# An antibody Fv against a bacterial HTH hxlR-type domain, mutation by mutation

The target is an HTH hxlR-type domain-containing protein from Bacteria.

Target sequence: MKVTNDICPVVSFTEMLGGRWKLIIINTLRNRGVVRFGQLASSIPNISRKVLTDQLKSLEGDNLISRKQYQQIPPKVEYSLTTKADGLCSVFKTIEDWIKKS

Starting antibody Fv, VH and VL: VH: EVQLQQSGPELVKPGASVKMSCKASGYTFTDYFLHWVKQKPGQGLEWIGFIYSYDDNTKYNEKFKGKATLTSDKSSSTAYMELSSLTSKDSAVYYCARSDDDDIFGVYWGQGTTLTVSS VL: DVLMTQTPLSLPVSLGDQASISCRSSQSLTSEYGDTFLEWYLQKPGQSPKLLIYKASNRLSGVPDRFSGSGSGTDFTLKISRVEAEDLGVYYCFQDVDFPGTFGGGTKLEIK

Nothing here was measured in a laboratory: the structures and the effects of every mutation are computed predictions.

## 1. VL T36I

This variant changes one residue in CDR-L1, T36, counted sequentially along the chain like every residue here. T36I is predicted to be neutral, so the starting design remains the best design so far. The mutation swaps a small polar side chain for a greasy, branched one. Neither the starting design nor the variant settles into a reliable predicted position on the target, so there are no contacts to explain the result.

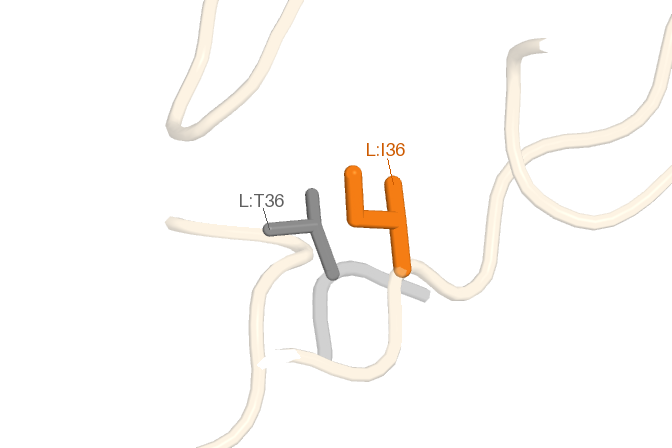
VL T36I in close-up, with the old side chain in gray and the new one in orange; no target residue (blue in these views) is close enough to be drawn. Only one of the repeated predictions is pictured each time, with dashes for its possible hydrogen bonds; the description keeps to bonds found in a majority of the models.

## 2. VH L34M

L34M sits in CDR-H1 and exchanges one hydrophobic side chain for another that is more flexible. It is predicted to be neutral and is not carried forward. In the modelled complex M34 makes no lasting contact with the target. A residue that doesn't touch the target has little direct way to change binding, which probably accounts for the result.

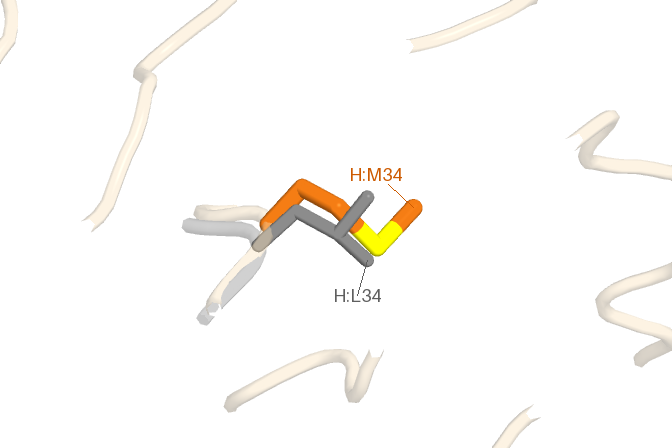
VH L34M in close-up, with no target residue close enough to be drawn.

## 3. VH D101N

In CDR-H3, D101N removes a negative charge and keeps nearly the same shape. The prediction is again neutral, and the starting design stays in place. N101 rests against the target's R36 and K76, both positively charged. Asparagine has no charge to offer them, which may be why this contact brings no predicted gain. The starting design has no reliable position of its own to compare with.

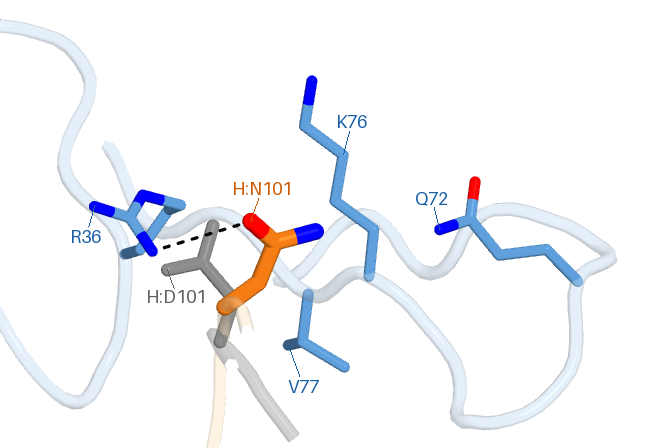
VH D101N beside target residues R36, Q72, K76 and V77, with the old binder laid onto the new pose.

## 4. VL Y33G

Y33G strips a large aromatic side chain from CDR-L1 and leaves only backbone. This mutation is predicted to be beneficial, and the variant becomes the best design so far. The backbone of G33 now hydrogen-bonds to the target's D54 and K57. A likely reason is that without the bulky tyrosine, the loop can come closer to these two residues. Because Y33G is the only change, the predicted gain belongs to it.

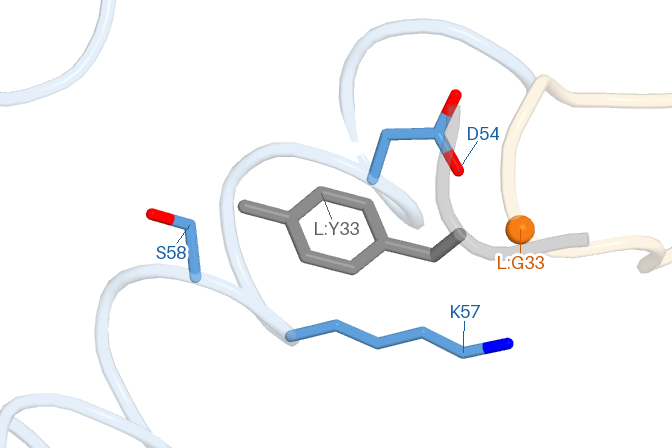
VL Y33G beside target residues D54, K57 and S58.

## 5. VL T30E + D96M

Here T30E in CDR-L1 adds a negative charge, while D96M in CDR-L3 replaces one with a long, uncharged side chain. Together they are predicted to be deleterious, and the best design so far keeps T30 and D96. Before the change, T30 only grazes the target's K50, but D96 forms a salt bridge with R49 and also hydrogen-bonds to it through its backbone. Methionine cannot form that salt bridge, which is a plausible cause of the loss. The variant has no reliable predicted position, however, and the share due to T30E is unknown.

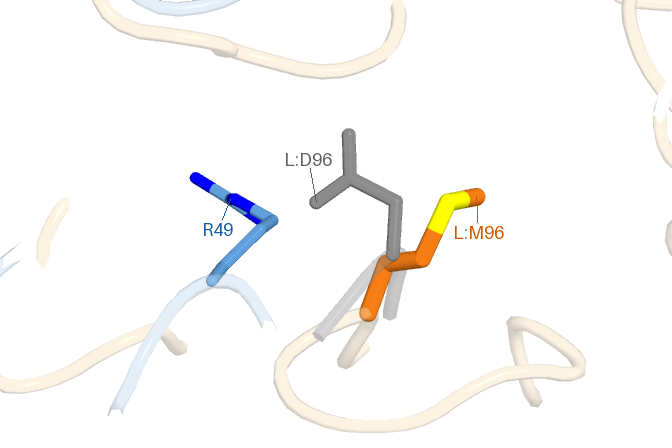
VL D96M beside target residue R49.

## 6. VH D102E + VL G33H + VL P100K

Three mutations arrive together: D102E in CDR-H3 lengthens an acidic side chain, G33H in CDR-L1 puts a ring where there was none, and P100K in CDR-L3 adds a positive charge. The combination is predicted to be strongly beneficial and becomes the best design so far.

D102 previously lay against the target's V77. E102 instead lies against F37 and Y79, forms a salt bridge with R67, hydrogen-bonds to Y79, and reaches R49 with a backbone hydrogen bond. H33 keeps the backbone hydrogen bond to D54, though not the one to K57. Its side chain adds a hydrogen bond to D54 and contacts with D54, K57 and S58. K100 touches nothing lastingly, as was true of P100.

Elsewhere, VH D31 gains a salt bridge with R36, while VL D35 loses a hydrogen bond to T53. The pairing of acidic E102 with basic R67 fits the predicted gain, but the three mutations are never separated, so none can claim it alone.

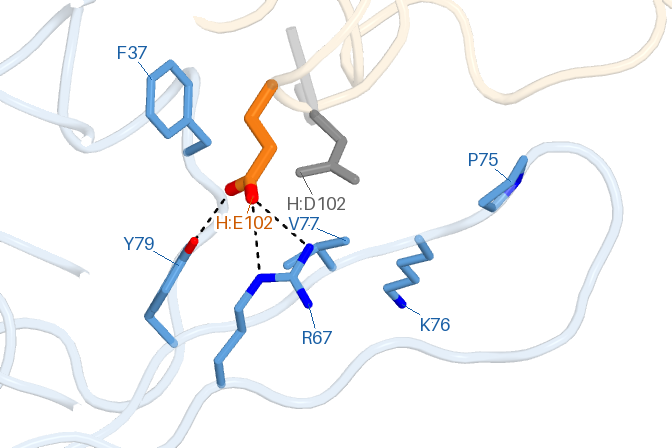
VH D102E beside target residues F37, R67, P75, K76, V77 and Y79.

## 7. VH Y52S + VH D101E + VL S28N

Y52S trims an aromatic side chain in CDR-H2 to a small polar one, D101E lengthens an acid in CDR-H3, and S28N enlarges a polar residue in CDR-L1. As a set they are predicted to be deleterious, and none is kept.

Y52 lies against the target's G38, Q39 and S42, and its side chain hydrogen-bonds to the backbone of Q39. S52 has only a hydrogen bond to S42. D101 holds a salt bridge with R36 and a hydrogen bond to the backbone of V77, whereas E101 merely brushes P75. The backbone hydrogen bond from position 28 to K50 survives. VH Y54 picks up contacts with R32, apparently too little to compensate. The loss of the R36 salt bridge probably matters, but Y52S changes the interface at the same time.

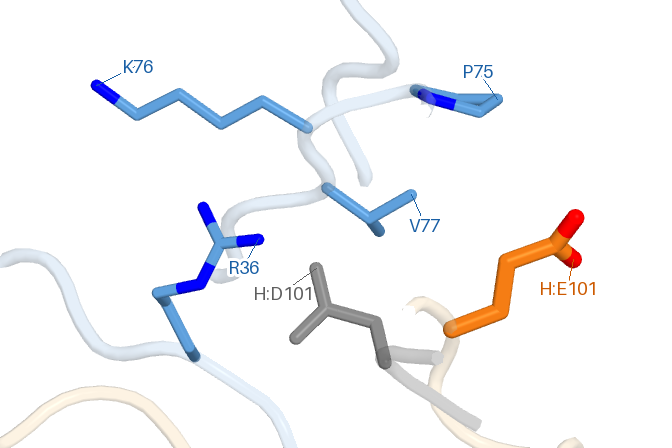
VH D101E beside target residues R36, P75, K76 and V77.

## 8. VL S31R + D35E + F99Y

All three mutations are in VL. S31R adds a positive charge to CDR-L1, D35E lengthens an acid in the same loop, and F99Y adds a hydroxyl group to a ring in CDR-L3. The variant is predicted to be strongly deleterious, so the best design so far is unchanged.

In that design, S31 touches the target's K50 and hydrogen-bonds to D54. D35 forms a salt bridge with K57, although it also sits near the like-charged D54. F99 covers F37, A41, S48 and R49. The variant has no dependable predicted position, so no replacement contacts can be read. Bringing a positive R31 near K50 may contribute, but the three effects cannot be told apart.

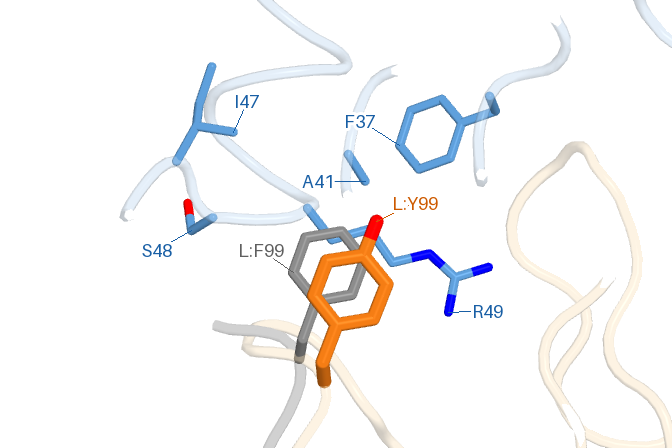
VL F99Y beside target residues F37, A41, I47, S48 and R49.

## 9. VH F33W + Y52D + E102D

F33W enlarges an aromatic residue in CDR-H1, Y52D replaces a ring in CDR-H2 with a negative charge, and E102D shortens the acid in CDR-H3. The prediction is strongly deleterious, and all three are dropped.

W33 actually gains contacts: it still lies against the target's G38, now also touches A41, and hydrogen-bonds to S42 and to the backbone of G38. The losses are elsewhere. D52 meets only S42, giving up G38 and Q39. D102 keeps the salt bridge with R67 but loses F37, Y79 and R49. VH D55 and N57 also lose their hydrogen bonds to S42. Losing the broad aromatic surface of Y52 is one likely cost, as it may be in the seventh variant, but E102D could weigh just as much.

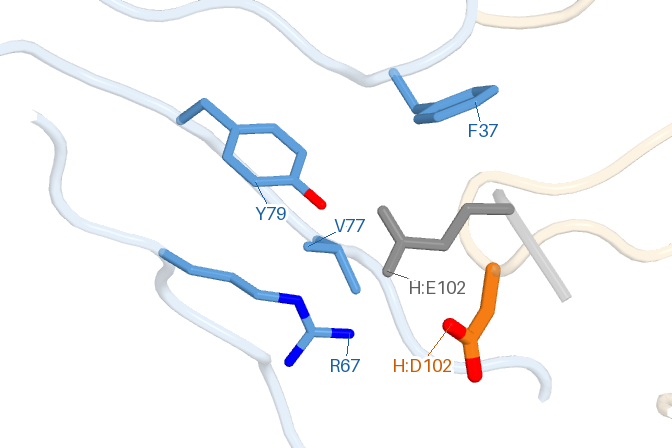
VH E102D beside target residues F37, R67, V77 and Y79.

## 10. VH L34M + N57F

L34M returns in CDR-H1, now joined by N57F, which puts an aromatic ring in CDR-H2. The pair is predicted to be beneficial and becomes the best design so far. N57 hydrogen-bonds to the target's S42; F57 gives that up and lies against A41 and S42 instead. A hydrophobic ring suits the small, nonpolar A41, which may explain the gain. Position 34 has no lasting contact before or after, and L34M alone is predicted to be neutral in the starting design. That points towards N57F without proving it.

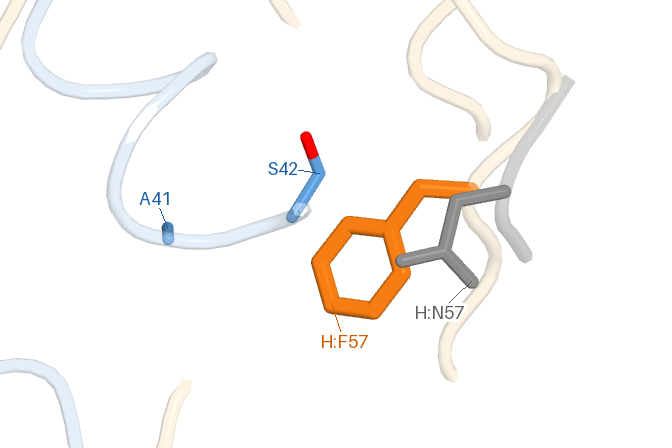
VH N57F beside target residues A41 and S42.

## 11. VH S53A + VH V107L + VL S31G

S53A removes a hydroxyl group in CDR-H2, V107L extends a hydrophobic side chain in CDR-H3, and S31G deletes a side chain in CDR-L1. Overall the set is predicted to be neutral and is not adopted. Position 53 has no lasting contact either way. L107 reaches the target's P74, which V107 does not. G31 loses the hydrogen bond that S31 makes to D54 and barely meets K50 or D54. That bond may simply be worth little here.

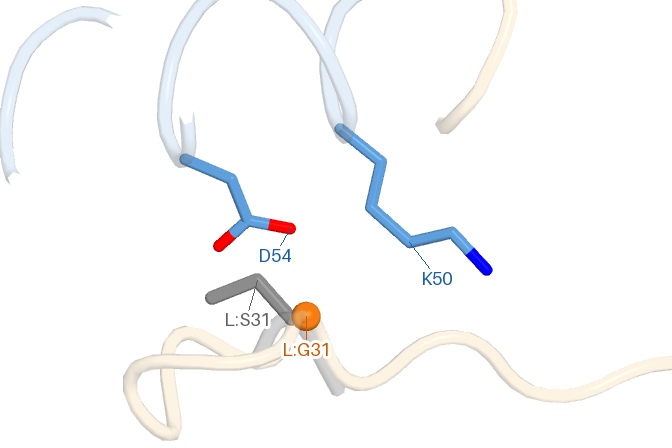
VL S31G beside target residues K50 and D54.

## 12. VH V107L + VL N58D + VL D96S

V107L appears again, with N58D adding a negative charge in CDR-L2 and D96S removing one in CDR-L3. This variant too is predicted to be neutral, leaving the best design so far as it was. L107 again touches the target's P74, and position 58 stays clear of the target. S96 replaces the salt bridge to R49 with a hydrogen bond, and VH F57 loses its contact with A41. Serine is still polar enough to serve R49, unlike the methionine tested earlier, which may be why the change is tolerated.

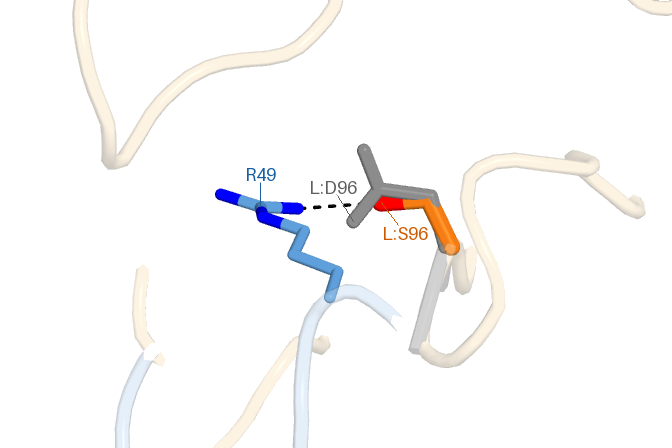
VL D96S beside target residue R49.

## 13. VL T36I

The CDR-L1 mutation T36I is now made in a much-changed background. It is still predicted to be neutral and is not carried forward. Neither T36 nor I36 has a lasting contact with the target, which fits the absence of an effect. The one shift is that VL K55 no longer sits near the like-charged K57 of the target.

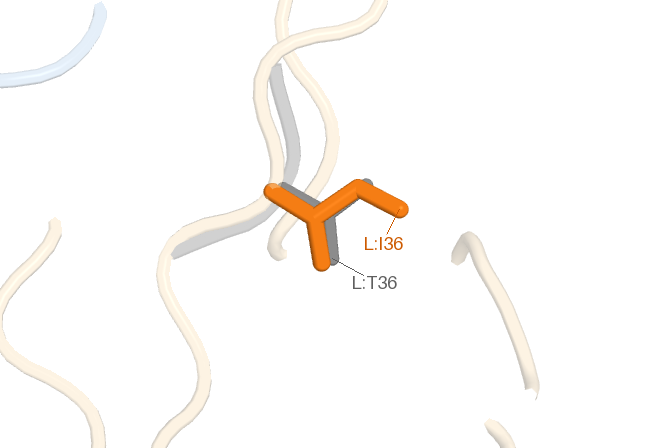
VL T36I in the later design, with no target residue close enough to be drawn.

## 14. VL S31G

S31G now stands alone in CDR-L1. Its predicted effect is neutral, and S31 stays. The side chain's hydrogen bond to the target's D54 disappears, leaving only faint contact with D54 and K50. With no other mutation to mask a loss, this suggests that the hydrogen bond adds little. Neighbouring H33 also bonds to D54 and may be enough.

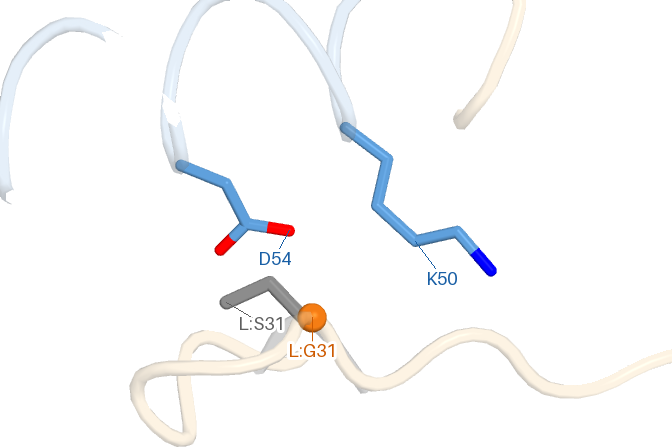
VL S31G alone, beside target residues K50 and D54.

## 15. VH E102D + VL V97L

E102D shortens the CDR-H3 acid once more, and V97L slightly enlarges a hydrophobic residue in CDR-L3. The pair is predicted to be strongly deleterious, and neither is kept. The contacts do not explain why. D102 still touches the target's F37, bridges to R67, and hydrogen-bonds to Y79 and, through its backbone, to R49. L97 keeps the backbone hydrogen bonds to R49 and K50. The only listed loss is the backbone hydrogen bond from VL S28 to K50, which seems small for so large a predicted effect.

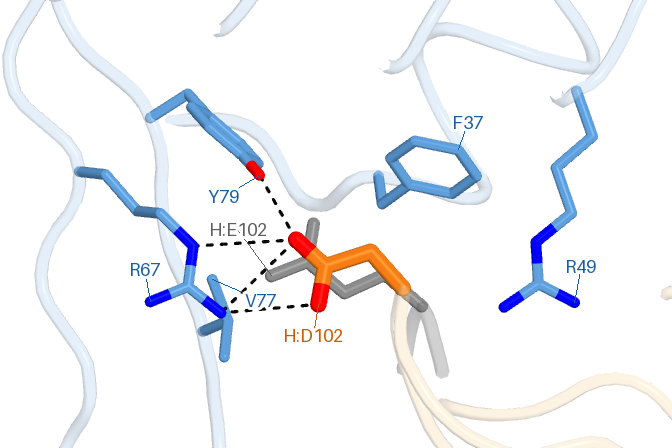
VH E102D beside target residues F37, R49, R67, V77 and Y79.

## 16. VH Y32V + VL F37I + VL F99I

Each of these mutations replaces an aromatic residue with a branched aliphatic one: Y32V in CDR-H1, F37I in CDR-L1 and F99I in CDR-L3. Together they are predicted to be strongly deleterious, and the best design so far stands.

Y32 has only slight contact with the target's R36 and P74. The binder's F37 lies against R49, K50 and T53, and F99 covers the target's own F37 along with A41, S48 and R49. The variant has no trustworthy predicted position. Losing the two VL rings is the likelier cause, since they have the larger contacts, but their effects are not separated.

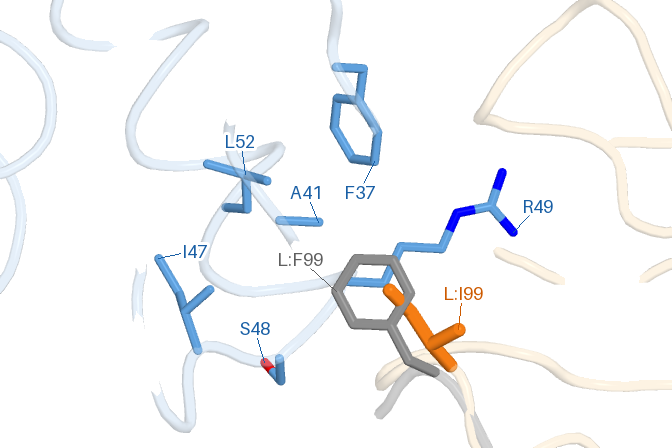
VL F99I laid onto the earlier design's pose, beside target residues F37, A41, I47, S48, R49 and L52.

## 17. VH R98G + VL D35N

R98G removes a long, positively charged side chain from CDR-H3, and D35N neutralizes an acid in CDR-L1. Their combined effect is predicted to be neutral, so neither is adopted. R98 lies against the target's P74, and G98 does not. VH Y27 and Y32 make new contacts with P74, which may cover for it. N35 loses the salt bridge to K57 and touches T53 instead.

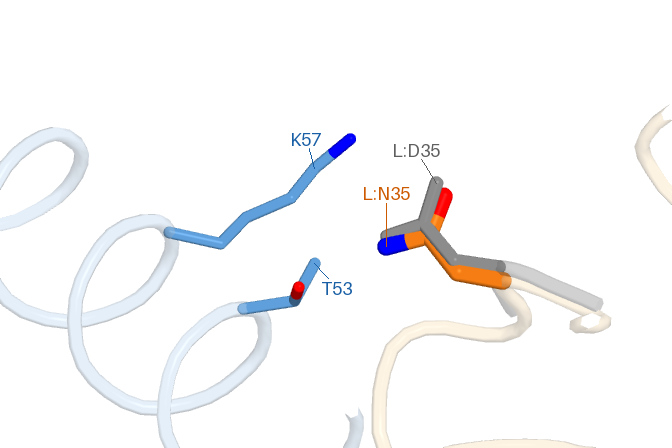
VL D35N beside target residues T53 and K57.

## The final design

The overall best is the tenth variant, which carries VH L34M, N57F and D102E with VL Y33H and P100K. It is predicted to be strongly beneficial relative to the starting design, and its modelled interface is well defined.

Final antibody Fv, VH and VL: VH: EVQLQQSGPELVKPGASVKMSCKASGYTFTDYFMHWVKQKPGQGLEWIGFIYSYDDFTKYNEKFKGKATLTSDKSSSTAYMELSSLTSKDSAVYYCARSDDEDIFGVYWGQGTTLTVSS VL: DVLMTQTPLSLPVSLGDQASISCRSSQSLTSEHGDTFLEWYLQKPGQSPKLLIYKASNRLSGVPDRFSGSGSGTDFTLKISRVEAEDLGVYYCFQDVDFKGTFGGGTKLEIK

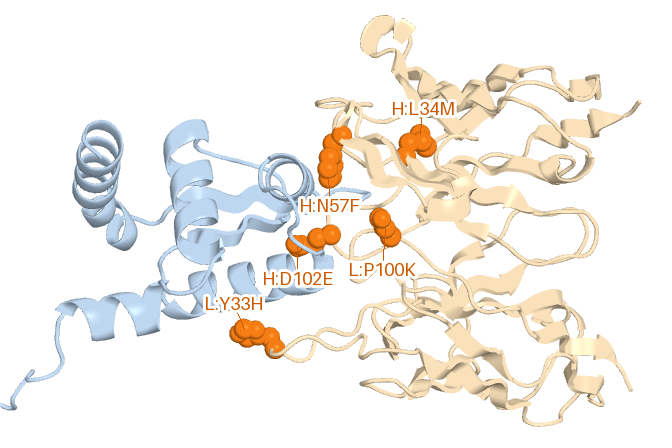
The whole final complex, with the target in pale blue, the binder in pale orange and the side chains that differ from the start as orange spheres.

## What this target wants from a binder

The predictions favor acids placed against the target's basic residues. VH E102 meets R67, and both variants that shorten it to aspartate fare much worse, though always alongside other mutations. VH D31 and D101 pair with R36, and VL D96 with R49. Position 96 seems to tolerate serine but perhaps not methionine, and VL D35 can apparently become asparagine.

They also favor aromatic side chains at VH Y52 and F57, near G38 to S42, and at VL F37 and F99, around R49. Changes at Y52, F37 and F99 appear only in losing combinations, so keeping those residues is the cautious choice. At VL 33, removing tyrosine helps by itself, and histidine, which bonds to D54, belongs to the best design.

VL S31 and T36 look free to vary, at least to glycine and isoleucine respectively. What to avoid, on these predictions, is trimming the aromatic contacts, shortening E102, or placing a positive charge near K50, although that last caution rests on a single mixed variant.